The target was a Fido domain-containing protein from Rhodoplanes.

Target sequence: MLDLAAIEASLRVVAHAFVRLNLSLQDLRESPDEGWIDRMMAGYAAVDDLVHRKVDLFAFGHLRDWLELNALVLCGTDAVVRADAAGHLAATEQRFYERADGGIRDIVEWHALHAHETPWRRAAGVYIRMLSTPELFVEGNHRTGTLIMSWVLAREGLPPIALTLDNAKALLDWSGVFKARSKAGLRLRLEMPWLKNRFAAVLEQSACPAFRRAGVRPGAAV

Starting nanobody, numbered sequentially along the chain: EVQLVESGGGLVQAGGSLRLFCAASGFTFSKARMAWLRQAPGKRREWVALIISDGSTIYADSVKDRFTISRDNAKNTVSLQMNSLKPEDTAIYFCARLKNGRYDLWGQGTQVTVSS

All structures and binding outcomes described here were computed, and none was measured.

The first variant, R33G/G101R, was predicted to hurt binding severely. In the starting design, which served as the template, R33 of CDR1 lay against target V138 and formed a salt bridge with target E139, while the backbone of G101 in CDR3 hydrogen-bonded to the same glutamate. The variant could not be placed reliably on the target, so neither edit could be singled out, and both were discarded.

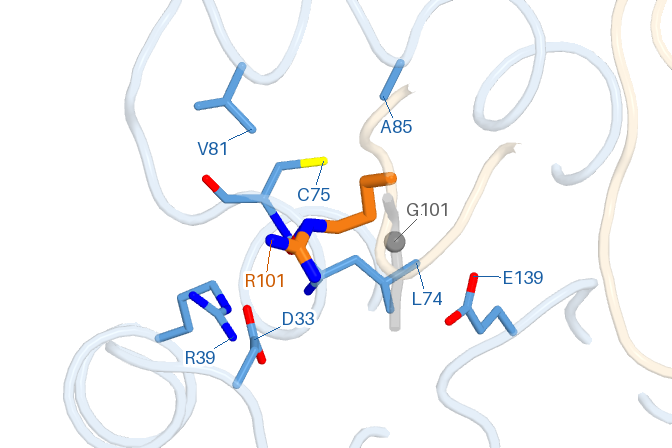
G101R is shown with target D33, L74, C75 and E139, with the old side chain in gray, the new one in orange and target residues in blue. The close-ups each come from a single predicted structure, whose polar contacts are dashed; some don't hold up in repeat predictions, and the text doesn't count them.

With the CDR3 edits L98T/G101Y, the modelled interaction was reinforced. Binder T98 kept the leucine's contact with target H88 and added a hydrogen bond to it. Where glycine had offered only backbone, Y101 lay among target L74, C75, H88, L89, V138 and E139 and hydrogen-bonded to target N70 and T92. Tyrosine plausibly suited this partly nonpolar pocket by combining a broad ring with a polar tip. Although binder R102 lost its salt bridge to target D33, the variant became the template.

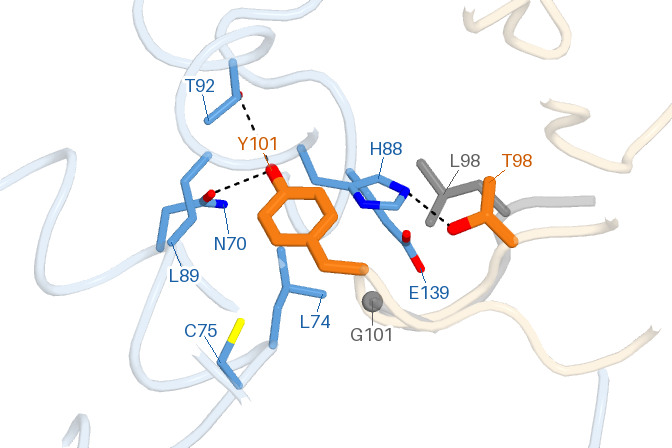
L98T/G101Y is shown with target N70, L74, H88 and T92.

For T98H/Y101F, the predicted consequence for complex formation was a large loss. The edits replaced the threonine bonded to target H88 with a bulkier ring and removed the hydroxyl that had reached target N70 and T92. Either change could have been costly, but no dependable arrangement of the complex emerged to distinguish them.

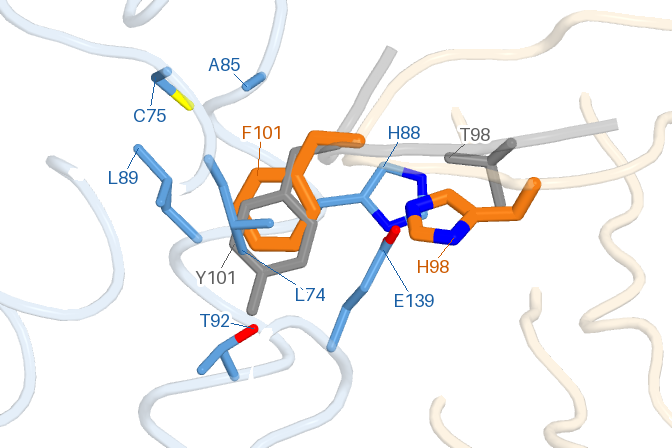
T98H/Y101F is shown with target L74, H88, L89 and T92.

In terms of predicted binding, the Y101Q/Y103F variant was greatly impaired. Both CDR3 tyrosines had touched target H88 in the template. Glutamine could still form hydrogen bonds but lacked the ring, whereas phenylalanine kept the ring without the hydroxyl. The binder's position became too uncertain to interpret, and the template was retained.

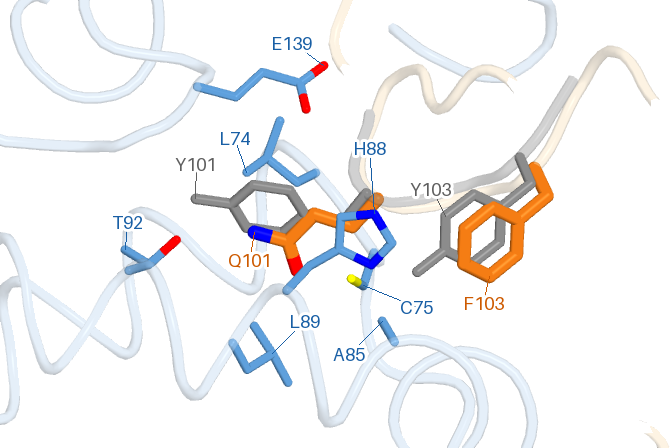
Y101Q/Y103F is shown with target C75, A85, H88 and T92.

K99H/R102M, also in CDR3, appeared in the calculations to weaken binding sharply. Binder K99 had formed a salt bridge with target E30, and R102 had bonded to the backbone of target L74 while lying near the like-charged target R39. Any relief of that repulsion was perhaps outweighed by the loss of polar contacts, although no trustworthy model was obtained to confirm this.

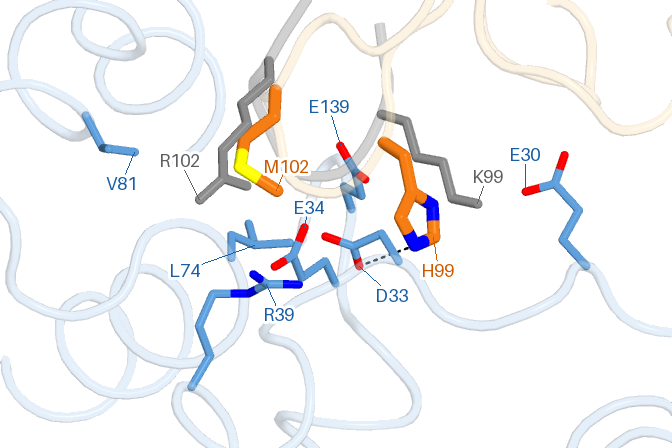
K99H/R102M is shown with target E30, D33, R39 and L74.

The CDR2 pair D54S/S56W registered as probably neutral for predicted affinity. Binder D54 and S56 had engaged target R95 through a salt bridge and a hydrogen bond, respectively. Afterwards S54 had no consistent partner, and W56 only grazed target A91 and R95. These polar links therefore seemed dispensable, but the edits brought no advantage and were not kept.

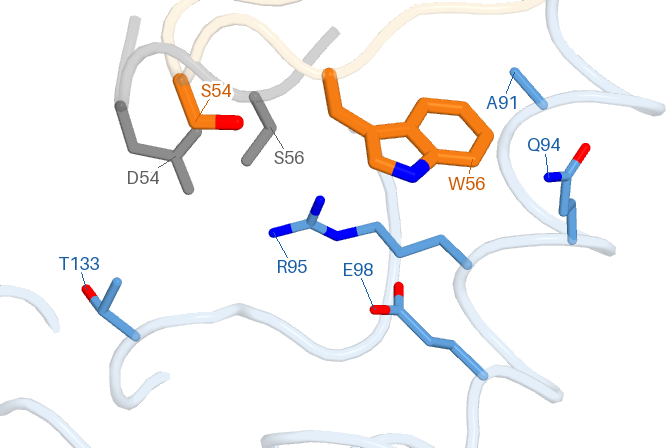
D54S/S56W is shown with target A91, Q94 and R95.

T98D/Y101A seemed to matter little for computed binding. Binder D98 preserved the hydrogen bond to target H88, though it brought negative charge near target E139. A101 retained only target L74 and H88 from the tyrosine's many neighbours. The binder also shifted, so that its framework R45 formed a salt bridge with target D84 and its W47 and I58 met target A86 and A90. These contacts may have compensated for the missing ring. The template remained L98T/G101Y.

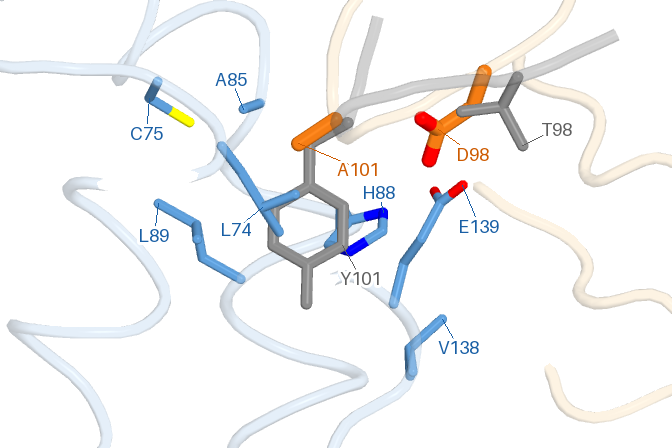
T98D/Y101A is shown with target L74, H88 and E139.

Owing to K99T/N100R, the predicted interaction was badly undermined. In the template, binder N100 had hydrogen-bonded to target D33 and R143 and, through its backbone, to target E139. A long, positive arginine might have fitted poorly beside target R143, while threonine at binder position 99 could not sustain the salt bridge to target E30. Without a credible bound structure, both explanations remained tentative.

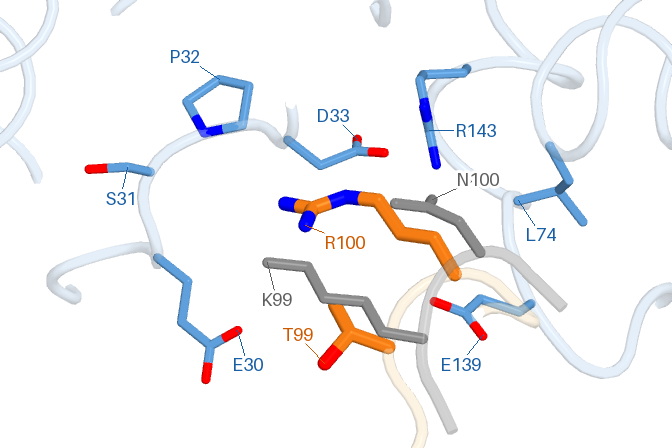
K99T/N100R is shown with target E30, D33, E139 and R143.

The expected effect of I58Q/Y101T on complex formation was a loss. In CDR2, Q58 extended the isoleucine's contact with target A91 to Q94 and R95, and the backbone of binder Y59 bonded to target Q94. However, T101 lacked the tyrosine's hydrogen bonds to target N70 and T92, and binder R102 and Y103 released target L74 and H88, respectively. The losses in CDR3 apparently exceeded any gain in CDR2.

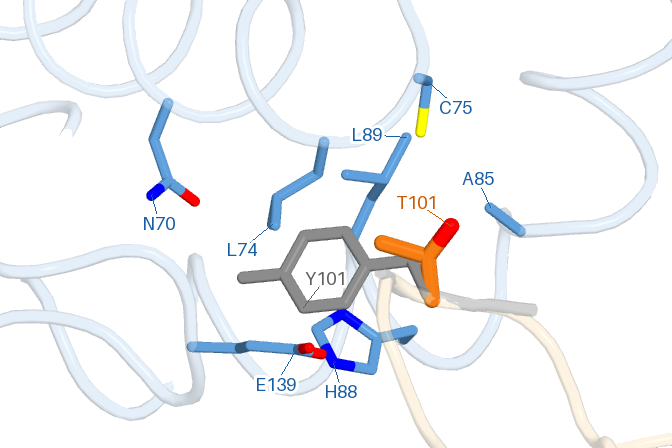
Y101T is shown with target N70, L74, C75 and H88.

As for R33S/Y101K, modelled binding was heavily impaired. Serine removed the long side chain that had paired with target E139, and lysine substituted a flexible, charged chain for the ring beside target L74 and L89. The prediction did not settle on a binding mode, leaving the share of each edit unknown.

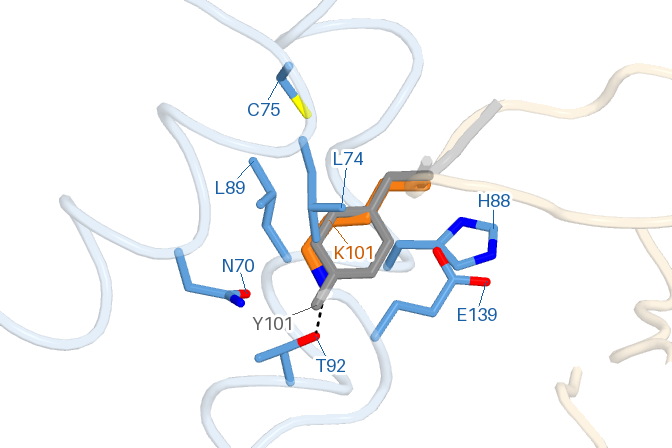
Y101K is shown with target N70, L74, L89 and E139.

N100T/Y101F seemed, by prediction, to damage binding greatly. Binder T100 kept the backbone bond to target E139 but lost the asparagine's bonds to target D33 and R143. F101 still rested against target L74, H88, L89 and V138, yet no longer bonded to target N70 or T92. Ring packing alone was apparently insufficient when both binder positions gave up polar contacts.

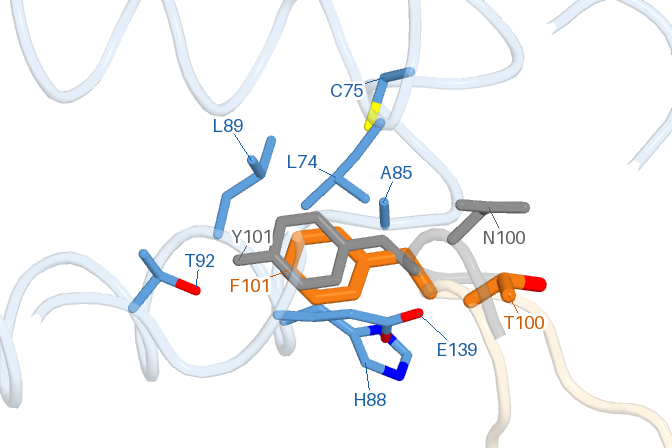
N100T/Y101F is shown with target L74, H88, T92 and E139.

R33L/I52L emerged from the calculations as a possible gain in affinity. Binder L33 surrendered the salt bridge to target E139 and only brushed that residue and V138. In CDR2, L52 settled against target V138, which isoleucine had scarcely reached. Binder L50 and I58 also gained contacts with target H88 and A90, and the Y101 backbone bonded to target E139. A better nonpolar fit may thus have outweighed the lost charge pair. Both edits joined L98T/G101Y in the template.

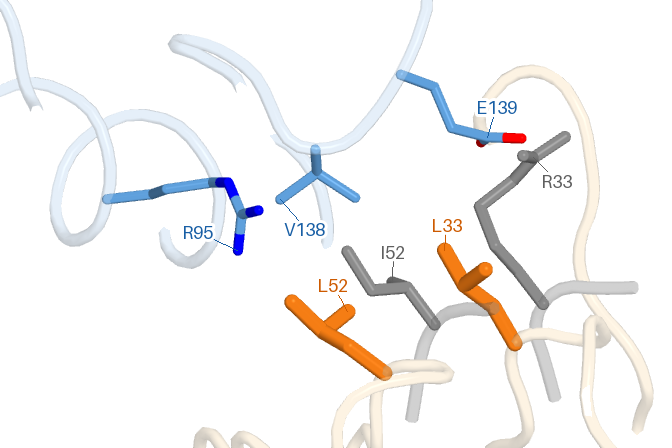
R33L/I52L is shown with target R95, V138 and E139.

L33Y/I58F was predicted to help binding substantially. Binder Y33 lay against target V138 and E139, where leucine had made only glancing contact. Whereas I58 had touched target A90 and A91, F58 spanned target A91, Q94, R95 and V138. Binder W47 now met target A90 and A91, and the Y59 backbone bonded to target Q94, although the recently gained L50 contact and Y101 backbone bond disappeared. Together, the rings probably covered this helix and the adjoining loop of the target more fully. Both edits were carried forward.

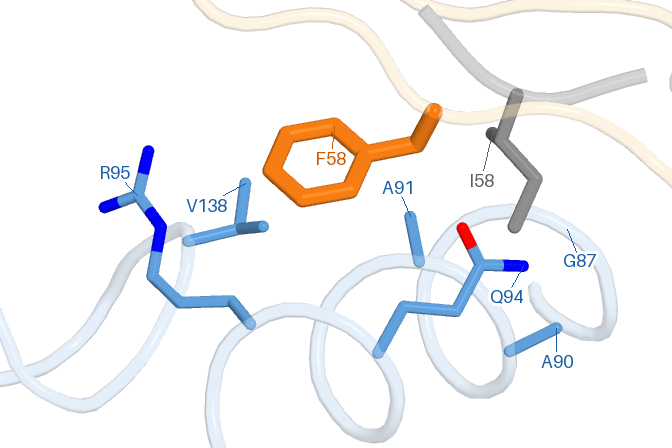
I58F is shown with target A91, Q94, R95 and V138.

Through F58A/Y101G, the computed interaction was severely undermined. Binder A58 reached only target A91, and G101 merely skimmed the surface around target H88, without the bonds to target N70 and T92. The hydrogen bonds from binder Y59 to target Q94 and from binder T98 to target H88 also vanished, suggesting that the two rings had helped to seat their neighbours.

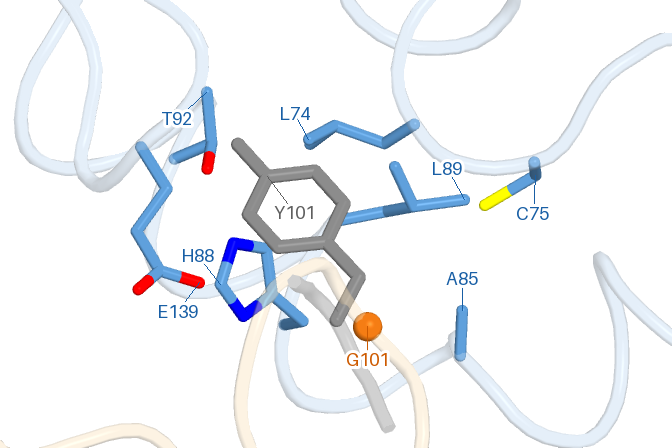
Y101G is shown with target L74, A85, H88 and T92.

For Y33G/N100S, the modelled result was a large loss in complex formation. Binder G33 no longer held target V138 or E139, and S100 kept the backbone bond to target E139 but lost the bond to target R143. Farther away, binder W47 parted from target A90 and A91, and F58 from target R95, so the disturbance seemed to spread across the interface.

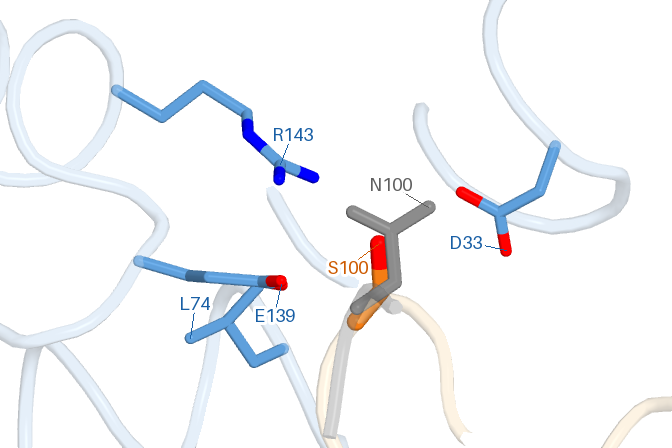
N100S is shown with target D33, L74, E139 and R143.

The best design overall carried R33Y/I52L/I58F/L98T/G101Y. Its interface was modelled with confidence, and it was predicted to bind far better than the starting nanobody.

Final sequence: EVQLVESGGGLVQAGGSLRLFCAASGFTFSKAYMAWLRQAPGKRREWVALILSDGSTFYADSVKDRFTISRDNAKNTVSLQMNSLKPEDTAIYFCARTKNYRYDLWGQGTQVTVSS

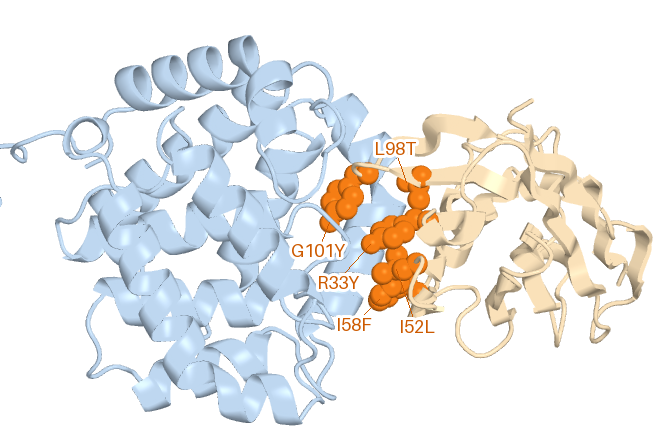
The whole final complex is shown with the target in pale blue, the binder in pale orange and the side chains that differ from the start as orange spheres.

Taken together, the predictions favoured a tyrosine at binder position 101, with its ring among target L74, C75, H88 and L89 and its hydroxyl at target N70 and T92, accompanied by a small hydrogen-bonding residue at binder position 98 facing target H88. Every variant that replaced this tyrosine fared worse except T98D/Y101A, in which the binder shifted. They also favoured aromatic residues at binder positions 33 and 58 and leucine at 52, covering target V138, E139 and the helical face from A91 to R95. Because edits always came in pairs, these preferences applied to combinations rather than to single residues.

Salt bridges from binder position 33 to target E139 and from 54 to target R95 appeared expendable, whereas binder K99 and N100, facing target E30 and R143, were best retained. The predictions argued against glycine or serine at binder position 33, a positive charge at 101, and edits that stripped CDR3 of its polar contacts without supplying new contacts elsewhere.